A minibinder against a DUF664 domain-containing protein

The surface we are looking at belongs to a DUF664 domain-containing protein from a Chloroflexia bacterium. It is mostly helical, with a nonpolar stretch near the N-terminus and, alongside it, a later helix that mixes isoleucine and alanine with aspartate. A 64-residue minibinder covers it with two helices. Every structure and outcome here is computed, and none has been confirmed by experiment.

The target sequence is MIPIARAIEASLAGLVGDALRQIDGVPGDDLNTWRPAAGLEDINTFAALLTHLLGAGEYWTLEAVGGHDLGRDRDAEFRTQTTAAHLRDRADRWLSAVGEVLGVLTEADLTRVPALDRGFSPTSGAADTPDDWTVADCLIHAIDHTATHLGHLQIQRQIWNAEHATGS

The starting binder is NRLTENLLEIAAELLVAANSDEPTPEQRKKLERRIERVIGIIARYSGMTPEEALAEATKLAKEQ

Predicted complex (target, then binder):
């Protein structure tokens, strides 16, 4: 594995580990149904945030770079009912598959433009993705997107903790 | 912080590539934009300023 690919793999693993830590001890009902504050109905559940984080991570690393056909349904991610165990298992499978994709990555691959223009926009907008994004851009975007939603999970966990404070 | 160290390593590797003789001017501009993006991630999650993160990544790049 080339040095930059090792650093990308380690970054994704660290970010995903931190993201999964945000649901430690959250009851399964809260995982799927609890939202911060009434009147903010567009706020996602923990399950939706983590499912979307993993779905985007899988898309950018396994499909965009690795050439897998995932059949991702982005809209369904925000309606997900799941368990912490299923999310952890999915993350483990993703990181294992990422290790295989990155394990065969060459420096020449970093400049390759993957075929992403088949009517799907990786940023959720049709045809908004720059046509000249290379494998390197896709991998950096995967890190950026994962880190962004980790930030959302961290804030959501802080609010959840404040409402469910132990010992007070 | 392991995450910060790993992100700094990515930035350092991109800096090594950008400062070499191999990239065309267009390829160098793309590398610089990727470096800027990684520096932005480091700043958001480490508490370093973008200037501090770039300086640290540059130091690591010179050690390679």
């Amino acid at each position: 594995m080339i040095p930059i690919a090792r650093a990308i793999e380690a970054s994704l693993a660290g970010l995903v580990g931190d993201a999964l830590r945000q649901i430690d001890g959250v009851p399964g009902d809260d995982l799927n149904t609890w939202r911060p504050a009434a009147g903010l109905e567009d706020i996602n559940t923990f399950a939706a945030l983590l499912t979307h984080l993993l779905g985007a991570g899988e898309y950018w690393t396994l499909e965009a770079v690795g050439g897998h056909d995932l059949g991702r349904d982005r809209d369904a991610e925000f309606r997900t009912q799941t368990t912490a165990a299923h999310l952890r298992d999915r993350a483990d499978r993703w990181l294992s598959a990422v290790g295989e994709v990155l394990g065969v990555l060459t420096e020449a691959d970093l400049t390759r433009v993957p075929a992403l223009d088949r009517g799907f926009s990786p940023t959720s907008g049709a045809a908004d993705t720059p046509d000249d994004w290379t494998v390197a851009d896709c991998l950096i975007h995967a890190i950026d997107h994962t880190a962004t939603h980790l930030g959302h999970l961290q804030i959501q966990r802080q609010i959840w903790n404040a409402e469910h404070a132990t010992g007070s | 912080n392991r995450l910060t160290e790993n992100l700094l390593e990515i930035a350092a590797e991109l800096l090594v590539a950008a400062n070499s003789d191999e990239p065309t001017p267009e390829q160098r501009k793309k590398l610089e934009r990727r470096i800027e993006r990684v520096i932005g991630i480091i700043a958001r999650y480490s508490g370093m300023t973008p200037e501090e993160a770039l300086a640290e990544a540059t130091k690591l790049a010179k050690e390679q």

The binder's first helix lies along the target's Ile4 to Leu15, and its second runs from the target's Asp132 to Ala147. Each trial is compared with the parent sequence, meaning the best design so far.

The first trial is G40N, and it seems from the prediction that this variant binds about as strongly as the parent sequence. Position 40, in the binder's second helix, has no consistent contact with the target as either glycine or asparagine. The added amide apparently has nothing to engage, and we keep glycine.

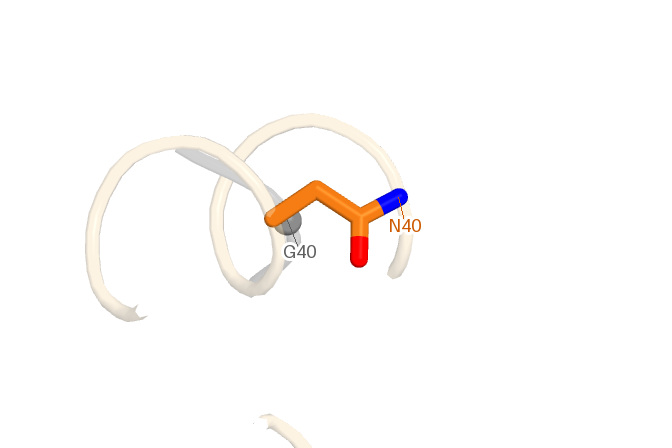
G40N, with the old side chain in gray and the new in orange; target residues, blue in these close-ups, are too distant to appear here. Here and below, any dashes link polar atoms that lie close in one sampled model; the description keeps to bonds found in a majority of the models.

Next is R44K, which is classed as strongly affinity-reducing in the prediction. The binder's Arg44, also in the second helix, forms a salt bridge with the target's Asp144, whereas lysine only grazes the target's Thr148. The charge is unchanged, but lysine is shorter and has fewer hydrogen-bond donors. Losing the bridge in this model is the likely cost, and arginine stays.

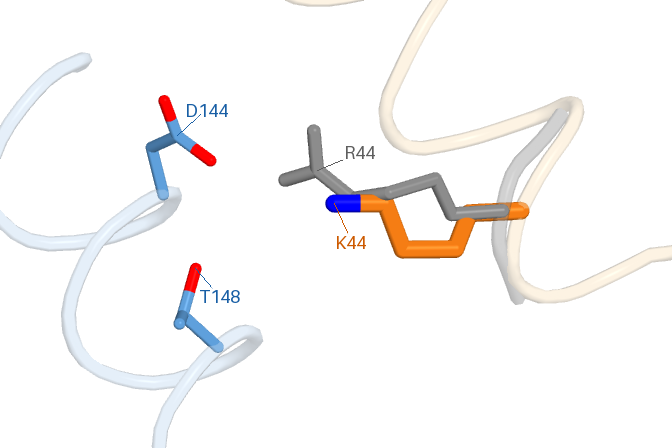
R44K beside the target's Asp144 and Thr148.

Between the parent sequence and V38A, the better predicted binder is the parent, by a wide margin. The binder's Val38 rests against the target's Ile140, and with alanine the complex cannot be modelled reliably. Removing two methyl groups plausibly leaves a gap at a central hydrophobic contact, though we have no trustworthy structure to show it.

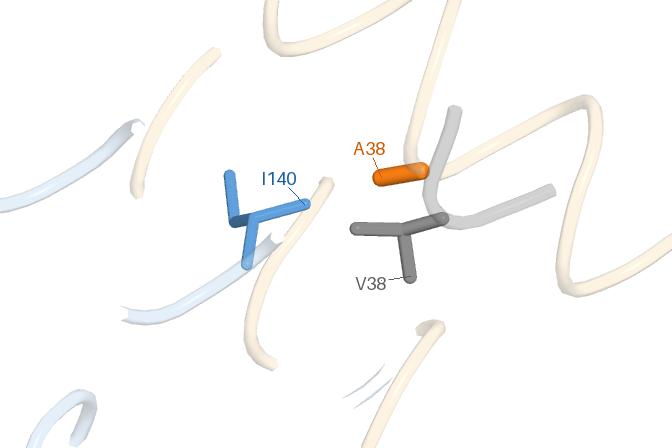
V38A next to the target's Ile140.

Moving to the first helix, E9F is predicted to bind less strongly than the parent sequence. The binder's Glu9 lies against the target's Ala7, and phenylalanine keeps that contact while also reaching the target's Pro3. The contacts don't explain the drop, but they do show that covering more surface need not help.

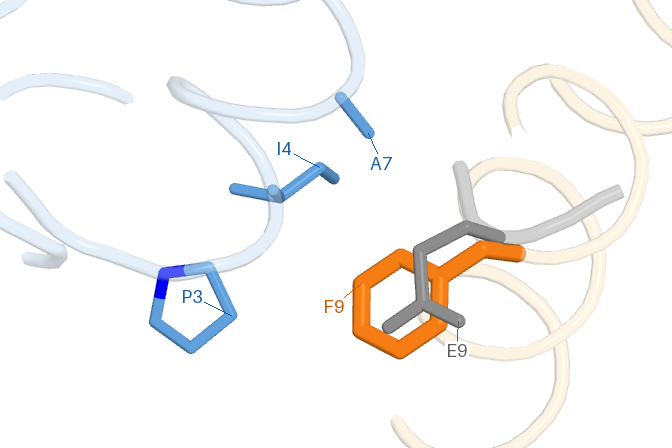
E9F with the target's Pro3, Ile4 and Ala7.

For R37M, the computed verdict is a large loss of affinity. From the second helix, the binder's Arg37 lies against the target's Ile140, hydrogen-bonds to His141 and forms a salt bridge with Asp144. Methionine is long and flexible too, but uncharged, and it yields no dependable placement of the binder. This sequence may rely on those polar links, so Arg37 remains.

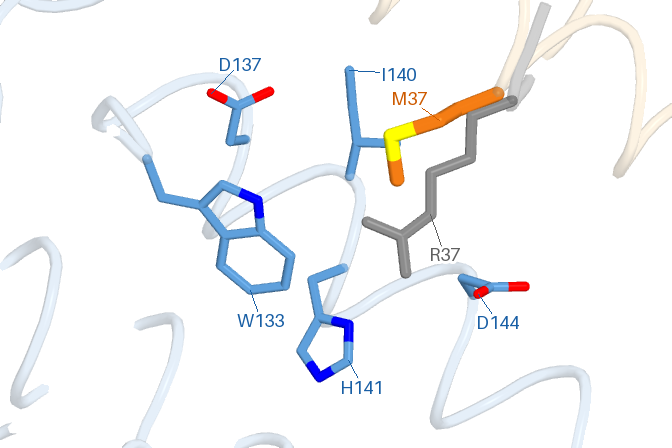
R37M among the target's Trp133, Asp137, Ile140, His141 and Asp144.

Of the parent sequence and A18K, the variant is the better predicted binder. Neither alanine nor lysine at this first-helix position holds a contact with the target. The difference appears at the binder's Tyr45, which leaves the target's Ala147 and hydrogen-bonds to the target's Asp18. The benefit may be indirect, perhaps a small adjustment of the helices or extra positive charge facing an acidic target. A18K is carried forward into the parent sequence.

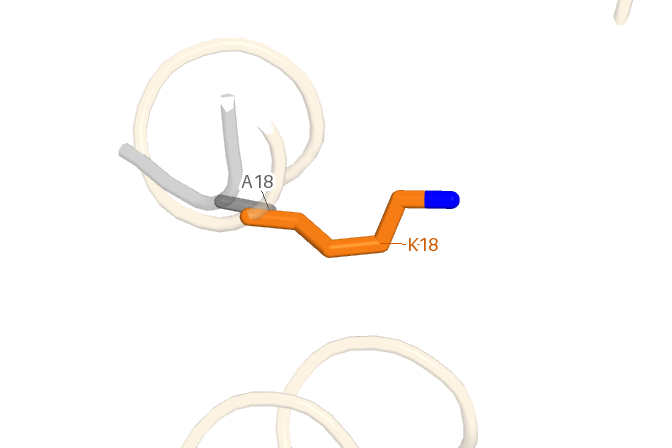
A18K, with no target residue near enough to be drawn.

One position earlier, A17L appears in the prediction to bind far less strongly than the parent sequence. Again, neither side chain makes lasting contact with the target, so the interface offers no explanation. Leucine might crowd the binder's own fold where alanine fits, but that is a conjecture.

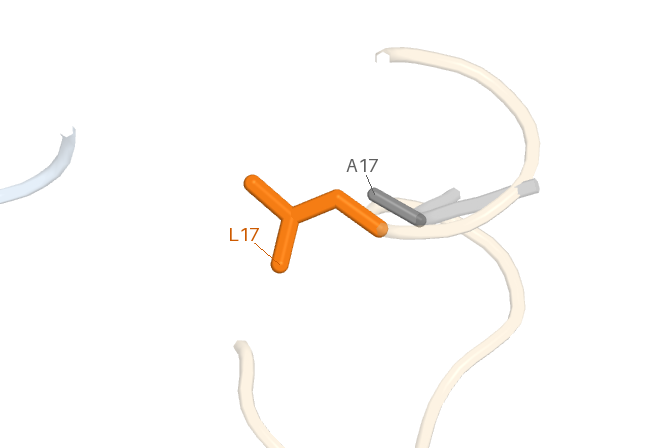
A17L, with no target residue in drawing range.

We now try R37M with Lys18 in the binder, and the predicted effect is strongly affinity-reducing. Arginine still engages the target's Ile140, His141 and Asp144, while methionine again leaves the complex without a reliable arrangement. The gain from A18K evidently does not make up for this substitution.

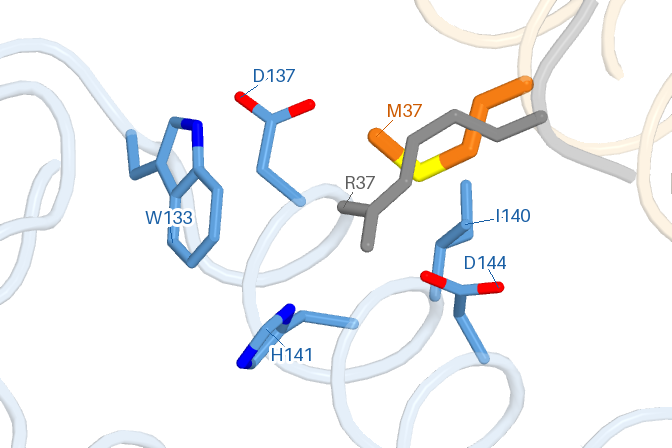
R37M in the Lys18 binder, with the target's Trp133, Asp137, Ile140, His141 and Asp144.

Set against E13K, the parent sequence is expected to be the better binder. The binder's Glu13, in the first helix, touches the target's Ile4, and lysine touches both Ile4 and Pro3. Further off, the binder's Tyr45 returns from the target's Asp18 to Ala147, its Ile41 also meets Ala147, and its Arg34 loses contact with the target's Ala136. The charge reversal may undo the adjustment seen with A18K, and glutamate stays.

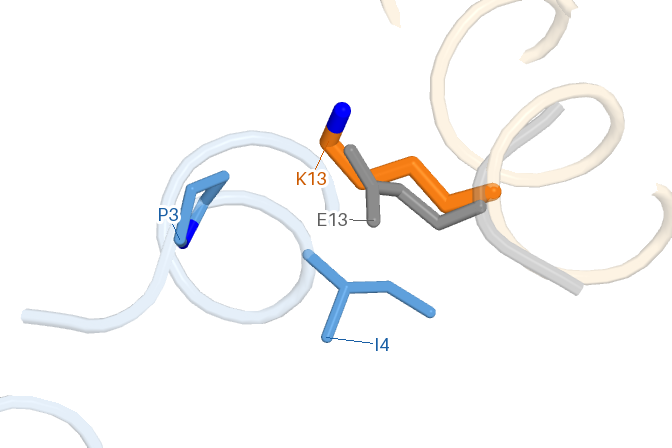
E13K near the target's Pro3 and Ile4.

The R34L variant seems, as modelled, to bind more strongly than the parent sequence. In the second helix, the binder's Arg34 hydrogen-bonds to the target's Thr134, forms a salt bridge with Asp137, and lies against Ala136 and Ile140. Leucine gives up the polar bonds and simply sits against Ala136 and Asp137.

The neighbours move as well. The binder's Lys30 trades its salt bridge with the target's Asp132 for a hydrogen bond to the backbone of Thr111, which the binder's Gln27 now touches too. In the first helix, Leu3 and Asn6 lose contacts with the target's Ser11 and Ala10, respectively. A compact nonpolar side chain may let the second helix seat better, outweighing the lost bridges. The parent sequence becomes A18K/R34L.

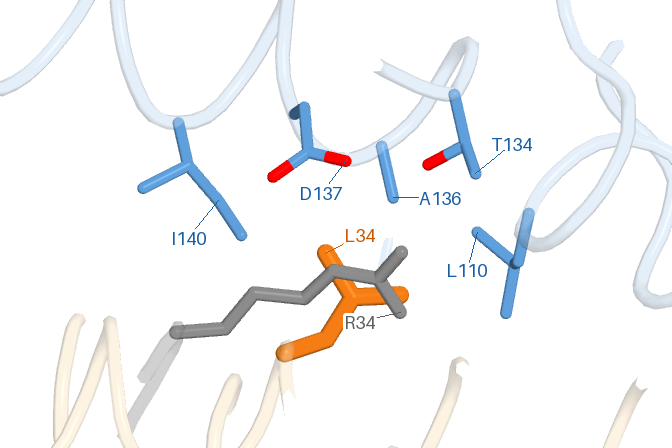
R34L with the target's Leu110, Thr134, Ala136, Asp137 and Ile140.

K30H falls into the affinity-reducing class in the prediction. The binder's Lys30 reaches the backbone of the target's Thr111, while the shorter histidine hydrogen-bonds to Asp132 instead. The binder's Leu31 also loses Thr111, and its Arg37 shifts from the target's Trp133 and the Asp137 backbone toward His141. A few contacts are gained, including the binder's Leu34 with the target's Ile140, but the hold on Thr111 appears to be worth more.

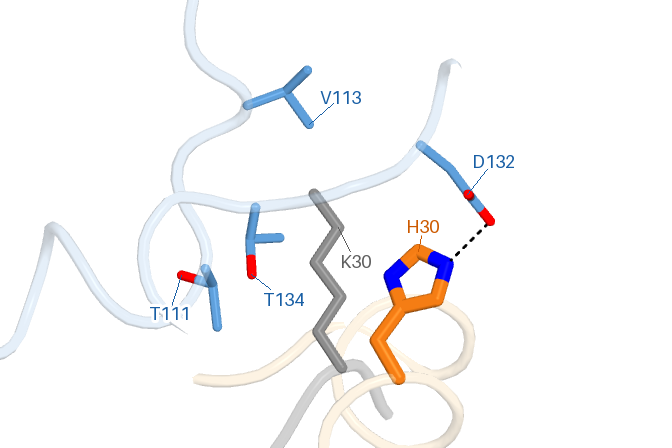
K30H with the target's Thr111, Val113, Asp132 and Thr134.

Comparing R37Q with the parent sequence, the prediction favors the parent by far. By now the binder's Arg37 lies against the target's Trp133 and Ile140 and binds Asp137 through both a salt bridge and a backbone hydrogen bond. Glutamine retains Ile140 but hydrogen-bonds to Asp144 instead. The binder's Lys30 and Tyr45 also lose their hydrogen bonds to the target backbone at Thr111 and Asp144, which suggests a disturbance along the whole helix.

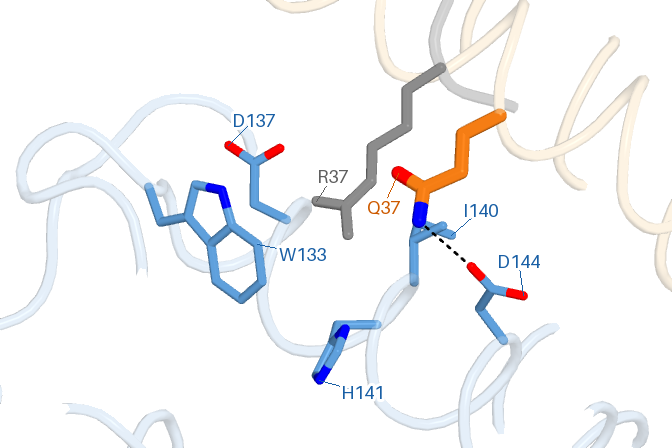
R37Q among the target's Trp133, Asp137, Ile140, His141 and Asp144.

With I41L, binding is predicted to be about as strong as for the parent sequence. Both side chains lie against the target's Asp144 from the second helix. They have the same size and nonpolar character, so the position of the branch seems to matter little. We keep isoleucine.

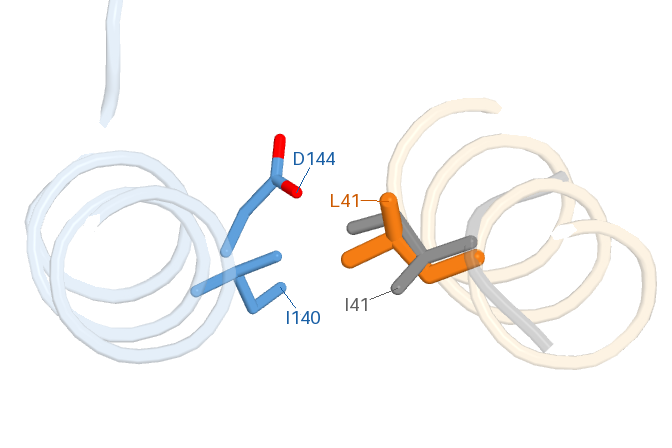
I41L beside the target's Ile140 and Asp144.

N6Q is classed as neutral for computed affinity. The binder's Asn6, in the first helix, only brushes the target's Ala7, Ala10 and Ser11. Glutamine, one carbon longer, makes fuller contact with Ala10 and Ser11, but that apparently adds too little to matter, and asparagine stays.

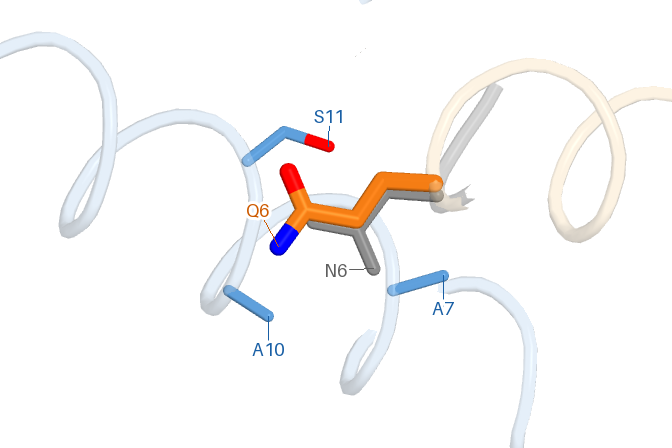
N6Q facing the target's Ala7, Ala10 and Ser11.

Of the parent sequence and R37I, neither is the better predicted binder. Isoleucine gives up the binder's Arg37 bonds to the target's Asp137 and makes only glancing contact with Asp137 and Ile140. So charge at this position is not essential in the present sequence. Unlike glutamine, isoleucine leaves the other contacts intact, which may be why it is tolerated. Methionine was tried only before R34L, so we cannot separate side chain from context there. Arginine is retained.

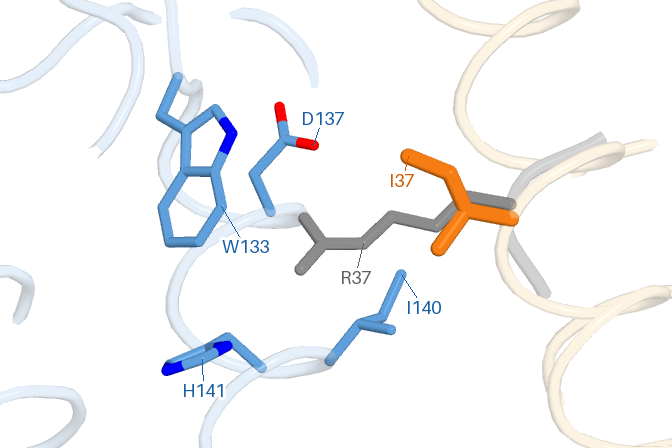
R37I with the target's Trp133, Asp137, Ile140 and His141.

We return to R44K, and this variant now seems, by prediction, to bind about as strongly as the parent sequence. This time the binder's Lys44 preserves the salt bridge with the target's Asp144, and its Asn6 settles against the target's Ala10 and Ser11. Taken with the earlier result, this suggests that the bridge is what counts, and that the surrounding sequence decides whether lysine can form it. Arg44 stays.

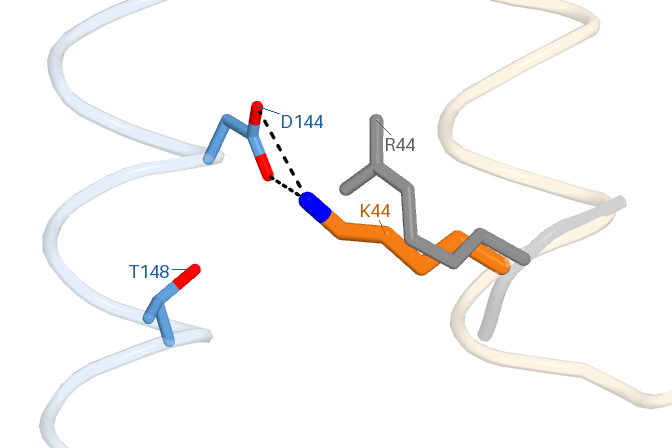
R44K in the A18K/R34L binder, beside the target's Asp144 and Thr148.

The best design overall is A18K/R34L, predicted to bind far better than the starting binder and with a confidently modelled interface.

Its sequence is NRLTENLLEIAAELLVAKNSDEPTPEQRKKLERLIERVIGIIARYSGMTPEEALAEATKLAKEQ

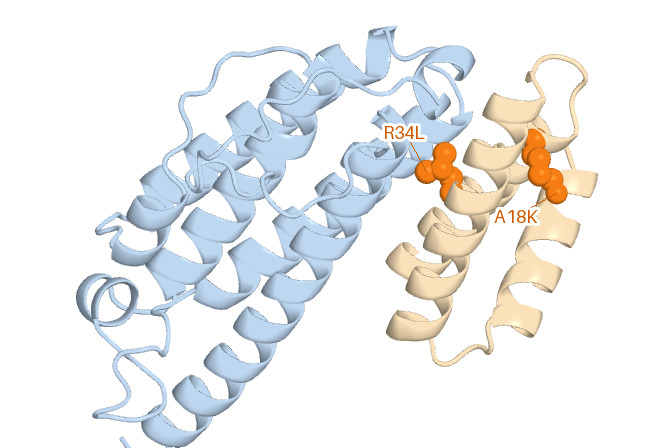
The final complex, with the target in pale blue, the binder in pale orange, and the changed side chains, Lys18 and Leu34, as orange spheres.

So what does this target want? The predictions favor a second helix that combines nonpolar packing with well-placed positive charges. The binder's Val38 covers the target's Ile140, Leu34 sits on Ala136 and Asp137, and either isoleucine or leucine serves at 41. Lys30 reaches the target's Thr111 backbone, and position 44 needs a positive side chain that reaches Asp144, most dependably arginine. Arginine is also the safest choice at 37, although isoleucine is tolerated alongside Leu34. The binder's Arg33 pairs with the target's Asp137 and its Tyr45 hydrogen-bonds to Asp144 and Thr148, though neither was edited.

On the first helix, the binder's Leu3, Ile10 and Leu14, also unedited, cover the target's nonpolar N-terminal stretch. The predictions favor glutamate at 9 and 13 and, away from the interface, alanine at 17 and lysine at 18. They weigh against shrinking Val38, enlarging Ala17, placing methionine or glutamine at 37 or histidine at 30, and reaching for the target's Pro3 with phenylalanine at 9 or lysine at 13.